# A minibinder for a bacterial YHS domain-containing protein

Target, a bacterial YHS domain-containing protein: MIQNLKDGIAAQEYDVVSFFDKKPKKGKNSISSFYNEATYYFSTEDNKKRFEESPQSFAPQYGGFCAIAMSEDKQVNPNPKSWEIRDGKLYFFTRLFFGIIDAKRQWIKDPEAKRTLADAAYEKMNS

Starting minibinder: MFKKILKEFEENIKMLKEISSDKKEFKKELLKALRYLKKIAAGDEEAEINEFPKFEKKVEKRIKQ

Predicted starting complex, target first:
């Protein structure tokens, strides 16, 4: 499955569970779990445990690539400081020029249309 | 330093092209970024008078192609 990994590590070392608490944090390499051919770092042992009980619930959509770029059939590295939880799913977006341009803004204008396109594109890339 | 900011802007322009849905949107967003860069340049006389105008002209040439 296509994923945005650096040296096998997902989400640019961010604790993916921490986004669901609305307080995103970098994880520690000493607190990790392996899922779907990727290593995930966590900021606490509790968050690691939460992830291991339901990894699909916390893993970012589209392999952790930018959701807006995915809606246009592109694999683009996002900035995890631009994120959204929507319908229980984690999405990342590209953020440029110190936040002057943020792909999340395009997403929130019509998230269902963009998600439909991104879901279809990601499924096709993995077929 | 303003030259380092320019290098980062060049890299961000490439990514902006990747994420934009069409040329019109790319040009619009890039002009927003240039206006921001101009404000940064205004804090440094060398950047405002020399470096930013050269960079802006270079970028505008590329947009018009």
């Amino acid at each position: 499955m296509i994923q945005n990994l650096k040296d096998g590590i997902a989400a640019q070392e961010y604790d993916v569970v921490s986004f669901f608490d609305k307080k995103p944090k970098k994880g520690k390499n000493s607190i990790s779990s392996f899922y779907n051919e990727a290593t995930y770092y966590f900021s606490t042992e509790d968050n690691k445990k939460r992830f291991e009980e339901s990894p699909q619930s916390f893993a970012p959509q589209y392999g952790g690539f930018c959701a807006i770029a995915m809606s246009e059939d592109k694999q683009v590295n996002p900035n995890p400081k631009s994120w959204e939880i929507r319908d229980g799913k984690l999405y990342f977006f590209t953020r440029l020029f110190f936040g002057i341009i943020d792909a999340k803004r395009q997403w929130i204008k019509d998230p269902e249309a963009k998600r439909t396109l991104a879901d279809a594109a990601y499924e096709k890339m993995n077929s | 330093m303003f030259k380092k900011i320019l290098k980062e802007f060049e890299e961000n322009i490439k990514m902006l092209k990747e994420i934009s849905s069409d040329k019109k949107e790319f040009k619009k967003e890039l002009l927003k970024a240039l206006r921001y860069l101009k404000k940064i340049a205004a804090g440094d006389e060398e950047a405002e008078i020399n470096e930013f105008p050269k960079f802006e002209k270079k970028v505008e040439k590329r947009i018009k192609q």

All structures and outcomes described here are computational predictions of the binding interface, not measurements.

## Around the target's Phe97 to Ile101 loop segment

With Glu29Asp, in the binder's second helix, predicted binding comes out far stronger than for the starting design. Both acids rest against the target's Ile101, while the binder's Leu16 loses its contact with that residue. Aspartate keeps the charge on a shorter, less flexible side chain, which may fit more easily, but the contacts do not explain so large a gain. This candidate becomes the parent, the design on which further changes are made.

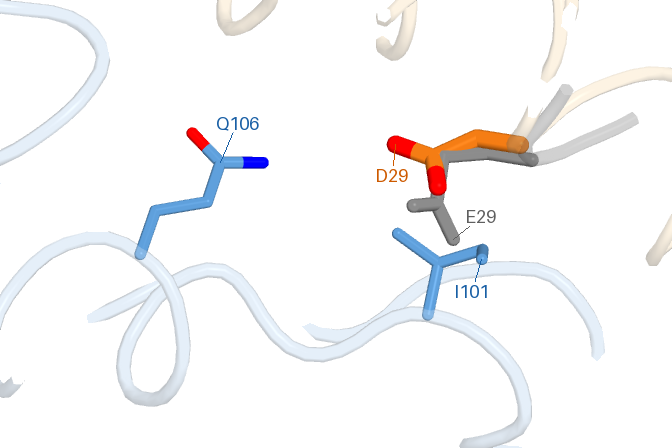
Glu29Asp beside the target's Ile101 and Gln106, with the old side chain in gray, the new one in orange and target residues in blue. These views use one predicted model apiece and draw its polar contacts as dashes; some don't hold up in repeat predictions, and the text doesn't count them.

The thing to know about Tyr36Leu, farther along the same helix, is that it is predicted to weaken the interaction greatly. The tyrosine lies against the target's Phe98 and Ile100, whereas the leucine candidate cannot be placed reliably on the target. Leucine is hydrophobic, but probably lacks the reach and flat surface needed here. The parent keeps Tyr36.

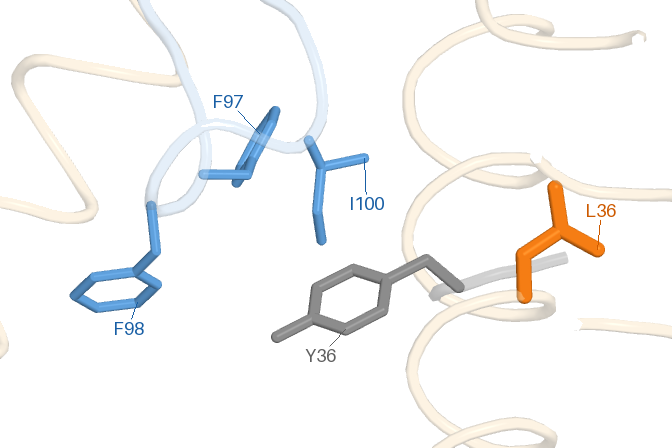
Tyr36Leu with the target's Phe97, Phe98 and Ile100.

The modelled interaction between the target and the Phe9Met variant suffers badly. In the parent, Phe9 projects from the first helix to meet the target's Phe97 and Phe98. With methionine, no dependable binding arrangement emerges, suggesting that a flexible chain is a poor substitute for a rigid ring in this aromatic cluster. The change is dropped.

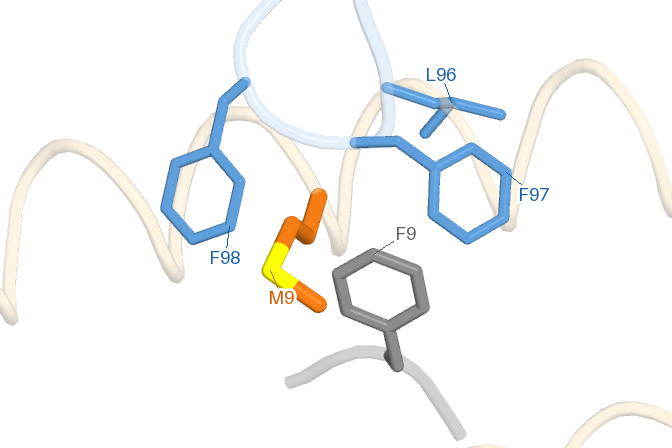
Phe9Met laid onto the parent's pose, with the target's Leu96, Phe97 and Phe98.

With Tyr36Ile applied to the second helix, binding is expected to be sharply reduced. The parent's ring contacts with the target's Phe98 and Ile100 give way to an uncertain complex. Isoleucine and leucine branch differently yet fare alike, so loss of the tyrosine is the likely common cause. The parent stands.

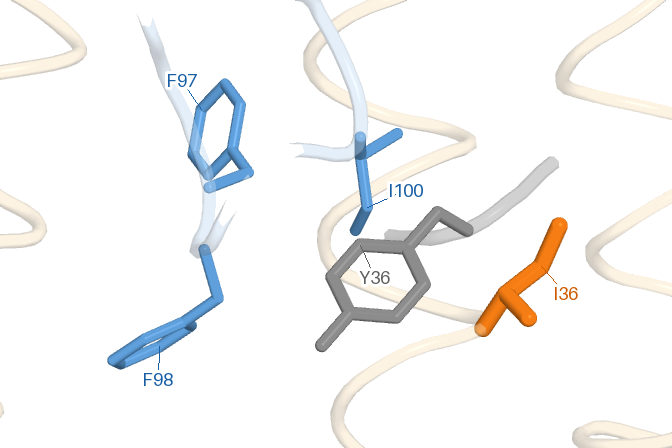
Tyr36Ile with the target's Phe97, Phe98 and Ile100.

## The end of the binder's first helix and the adjoining loop

With Glu18Ile, near the end of the first helix, computed binding comes out stronger than for the parent. The glutamate touches the target's Val76 and forms a salt bridge with its Lys74. Isoleucine gives up the charge pair but stays against Lys74 and reaches the target's Ala69. Nearby, the binder's Ile19 gains contacts with the target's Ile68 and Ala103. The target's Arg105 also acquires a salt bridge to the binder's Glu25 and is no longer close to the like charge of the binder's Lys32. Better nonpolar packing and these electrostatic adjustments plausibly outweigh the lost bridge. The change joins Glu29Asp in the parent.

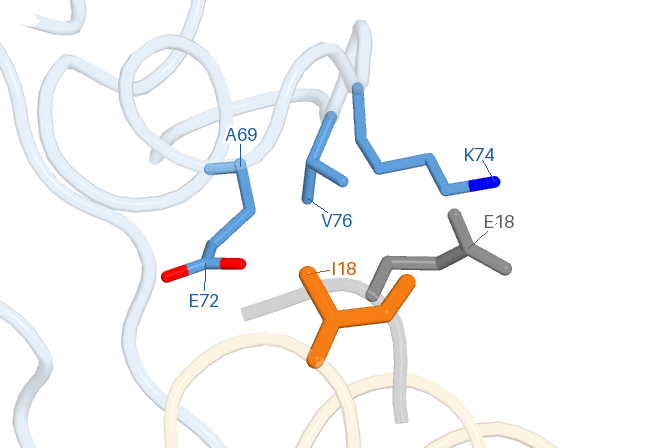
Glu18Ile with the target's Ala69, Glu72, Lys74 and Val76.

Ser21Tyr, in the loop between the binder's helices, is predicted to weaken the interaction severely. The serine only grazes the target's Gln106, while the tyrosine settles against its Ile101 and the whole binder shifts. The binder's Ile19 now meets the target's Thr94, and the binder's Phe26 meets the target's Phe97 and Ile100. In exchange, the binder's Leu16 leaves the target's Leu96, and the binder's Ile18 leaves the target's Ala69 and Lys74. The new contacts apparently do not repay the disruption along the first helix, and Ser21 stays.

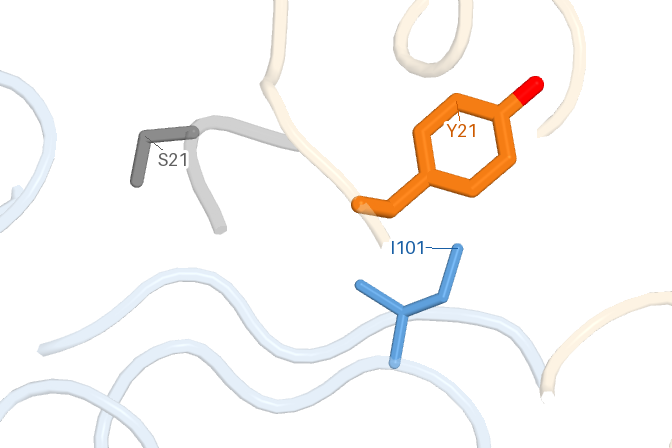
Ser21Tyr beside the target's Ile101, with the parent laid onto the new pose.

## Facing the target's Phe98 and Ile100

The predicted interaction between the target and the Phe9Ile variant suffers. Isoleucine at this first-helix site still touches the target's Phe97 and Phe98, although the binder's Ile18 slips away from the target's Ala69. Touching the same partners need not mean fitting them equally well, and a smaller, branched side chain probably covers the rings less fully. Phe9 is retained.

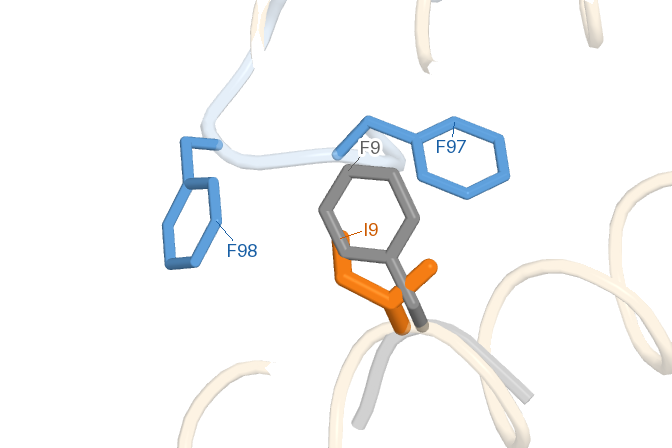
Phe9Ile with the target's Phe97 and Phe98.

With Ile40Leu applied to the second helix, binding is expected to be roughly maintained. Either isomer lies against the target's Phe98, so this contact seems indifferent to where the side chain branches. With no clear gain, the parent keeps Ile40.

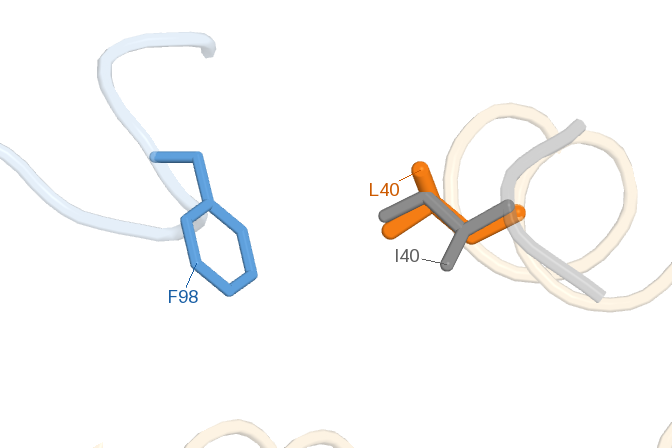
Ile40Leu beside the target's Phe98.

With Tyr36Leu, now made in the parent carrying Ile18, predicted binding again comes out far weaker. Here the tyrosine rests on the target's Ile100, and its replacement once more leaves the binder without a well-defined position. The gain on the first helix evidently does not make this second-helix ring dispensable, and the change is set aside.

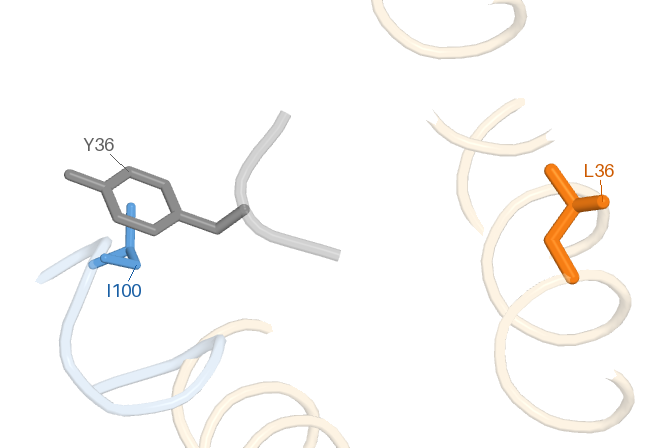
Tyr36Leu laid onto the parent's pose, with the target's Ile100.

The thing to know about Phe9Tyr is that it greatly weakens the modelled interaction. The change adds only a hydroxyl to the first-helix ring that meets the target's Phe97 and Phe98, yet no convincing complex results. The hydroxyl may lack room, or may be buried without a hydrogen-bond partner. Aromatic character alone seems insufficient, and Phe9 stays.

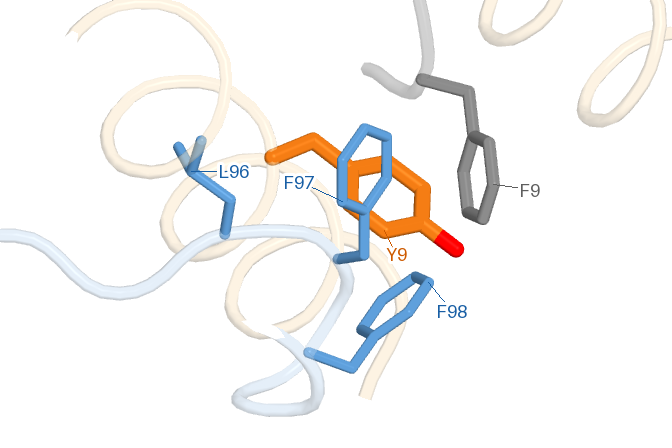
Phe9Tyr laid onto the parent's pose, with the target's Leu96, Phe97 and Phe98.

## The target's Leu96 patch and Arg105 helix

The computed interaction between the target and the Met15Phe variant is essentially unaffected. On the first helix, methionine spans the target's Val76 and Leu96, while phenylalanine keeps Leu96 and trades Val76 for Ala69. The binder's Ile18 moves from that alanine to the target's Glu72. The binder's Ile19 exchanges the target's Leu96 for Gln106, which loses its hydrogen bond to the binder's Glu25. These gains and losses appear to cancel, and the change is not carried forward.

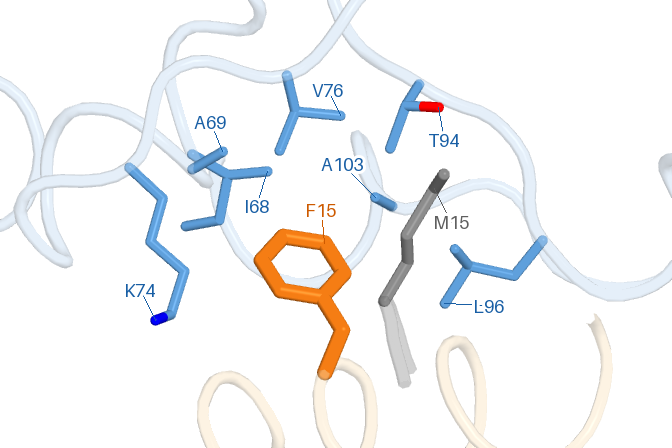
Met15Phe among the target's Ile68, Ala69, Lys74, Val76, Thr94, Leu96 and Ala103.

With Glu25His applied, early in the second helix, predicted binding is about the same. Glutamate forms salt bridges with the target's Arg105 and Lys109 and a hydrogen bond with its Gln106, whereas histidine merely brushes Lys109. A salt bridge from the binder's Asp29 to Arg105 also disappears. Meanwhile the binder's Ile19 gains a contact with the target's Thr94 and a backbone hydrogen bond to Gln106. These may compensate, or the bridges may be worth little because water competes for the charges. The parent keeps Glu25.

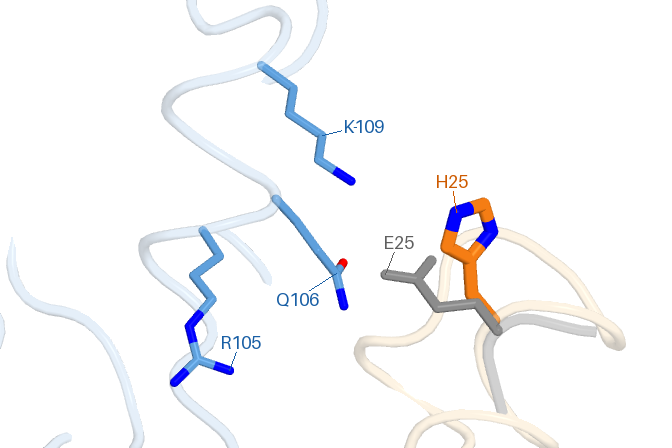
Glu25His with the target's Arg105, Gln106 and Lys109.

## Around the target's paired phenylalanines

With Ala33Tyr, in the second helix, modelled binding comes out far weaker than for the parent. The alanine's methyl group sits directly against the target's Phe97, and the tyrosine candidate finds no reliable fit. A small residue here probably leaves the space that the target's ring occupies, which a bulky one would fill. Ala33 is kept.

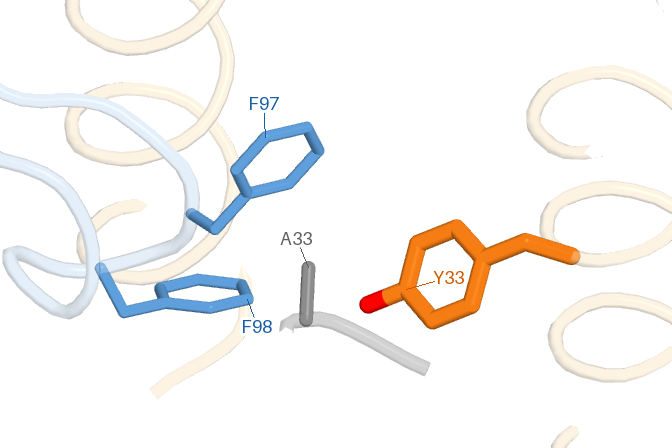
Ala33Tyr laid onto the parent's pose, with the target's Phe97 and Phe98.

Glu8Val, in the first helix, is predicted to weaken the interaction greatly. Although charged, the glutamate lies against the target's Phe98, and with valine the binder's placement becomes uncertain. Valine has less reach, is less favorable in a helix and removes a charge, and any of these could contribute. The change is discarded.

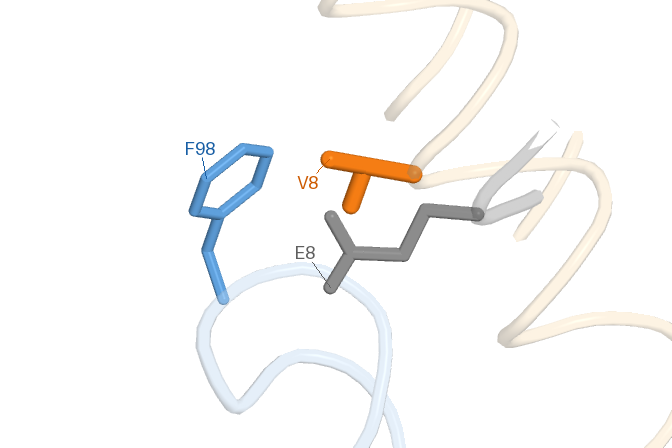
Glu8Val beside the target's Phe98.

The computed interaction between the target and the Phe9Glu variant suffers heavily. The first-helix ring that engages the target's Phe97 and Phe98 is replaced by an acid, and no trustworthy complex is obtained. Burying a charge is costly, but since uncharged replacements also lose ground, the site seems to select phenylalanine's shape as well as its nonpolar character. The parent is unchanged.

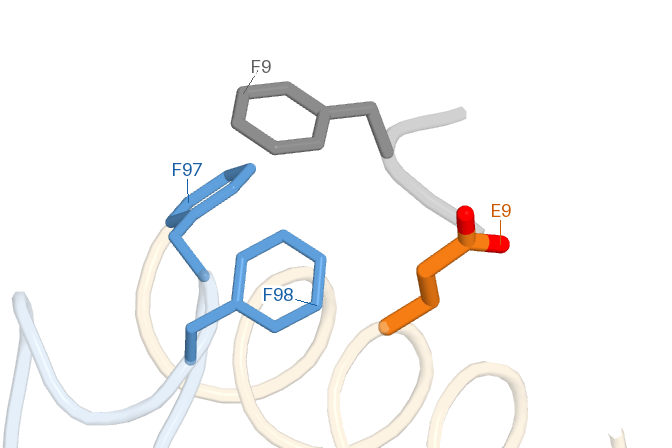
Phe9Glu laid onto the parent's pose, with the target's Phe97 and Phe98.

## The binder's loop and its flanking helices

With Ser20Asp applied to the binder's loop, binding is expected to be much reduced. The serine makes no consistent contact with the target, yet the aspartate candidate has no well-defined bound arrangement. The contacts do not explain this, though an altered loop conformation or an unwelcome charge is possible. Ser20 stays.

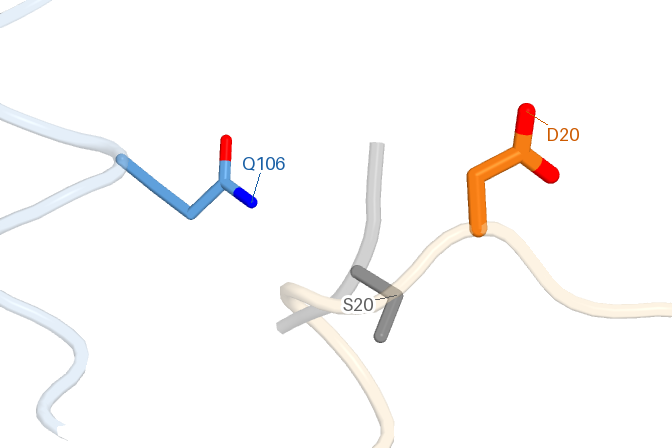
Ser20Asp laid onto the parent's pose, with the target's Gln106.

With Met15Ile, in the first helix, predicted binding comes out stronger than for the parent. Isoleucine meets the same target residues as methionine, Val76 and Leu96. Elsewhere the binder's Ile19 leaves Leu96, and its Glu25 loses the salt bridge to the target's Arg105, so the contacts alone do not account for the gain. A compact, less flexible side chain may hold this patch at lower entropic cost, without the rearrangement seen with phenylalanine. The change is carried into the parent.

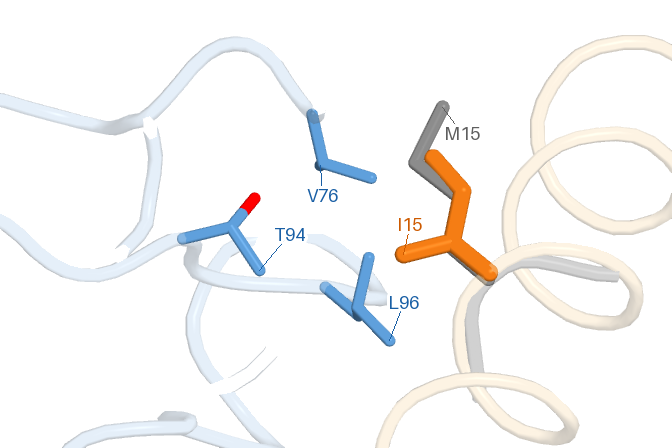
Met15Ile with the target's Val76, Thr94 and Leu96.

The thing to know about Leu30Gly, in the second helix, is that it severely weakens the predicted interaction. The leucine has only a glancing contact with the target's Phe97, but the glycine candidate cannot be positioned with any certainty. Glycine removes the side chain and tends to destabilize helices, so the damage may lie in the binder's own fold. Leu30 is retained.

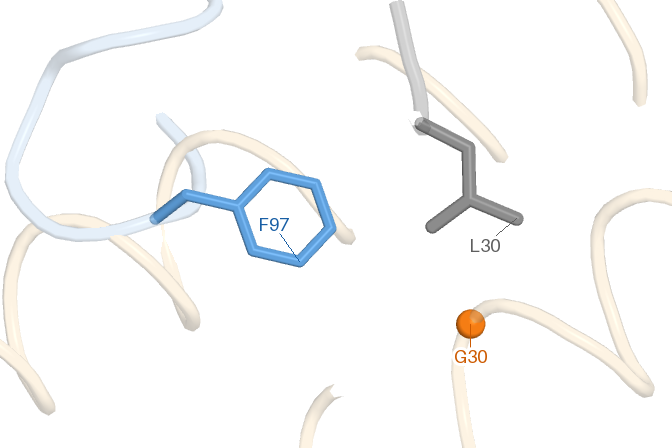
Leu30Gly laid onto the parent's pose, with the target's Phe97.

## The interface as a whole

The best design of the series combines Met15Ile, Glu18Ile and Glu29Asp. Its interface is modelled with confidence, and it is predicted to bind far better than the starting design.

Its sequence: MFKKILKEFEENIKILKIISSDKKEFKKDLLKALRYLKKIAAGDEEAEINEFPKFEKKVEKRIKQ

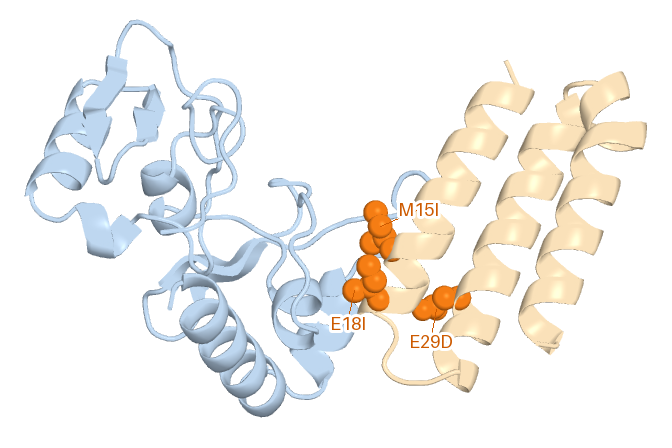
The whole final complex, with the target in pale blue, the binder in pale orange and the side chains that differ from the start as orange spheres.

The predictions favor a binder that closely surrounds the target's hydrophobic loop, especially Phe97 and Phe98. On the binder, this means phenylalanine at position 9, tyrosine at 36 and a small side chain such as alanine at 33, while position 40 accepts isoleucine or leucine. The binder's Ile5, Asn12, Ile13 and Leu16 also line this site, with Asn12 hydrogen-bonding to the backbone of the target's Phe97, although no candidate tests them.

Toward the target's Ala69, Lys74, Val76 and Leu96, the predictions favor isoleucine at binder positions 15 and 18, with the binder's Ile19 lying against the target's Ile68 and Ala103. At binder position 29 they prefer the shorter acid, aspartate, which in the final model touches the target's Ile101 and pairs with its Arg105. The salt bridges of the binder's Glu25 appear less important.

On the binder, the predictions argue against replacing the rings at 9 and 36 with aliphatic side chains, adding a polar group at 9, placing tyrosine at 21 or 33, and putting valine at 8. They also favor keeping Ser20 and Leu30, which hardly meet the target but may hold the binder in the shape that fits it.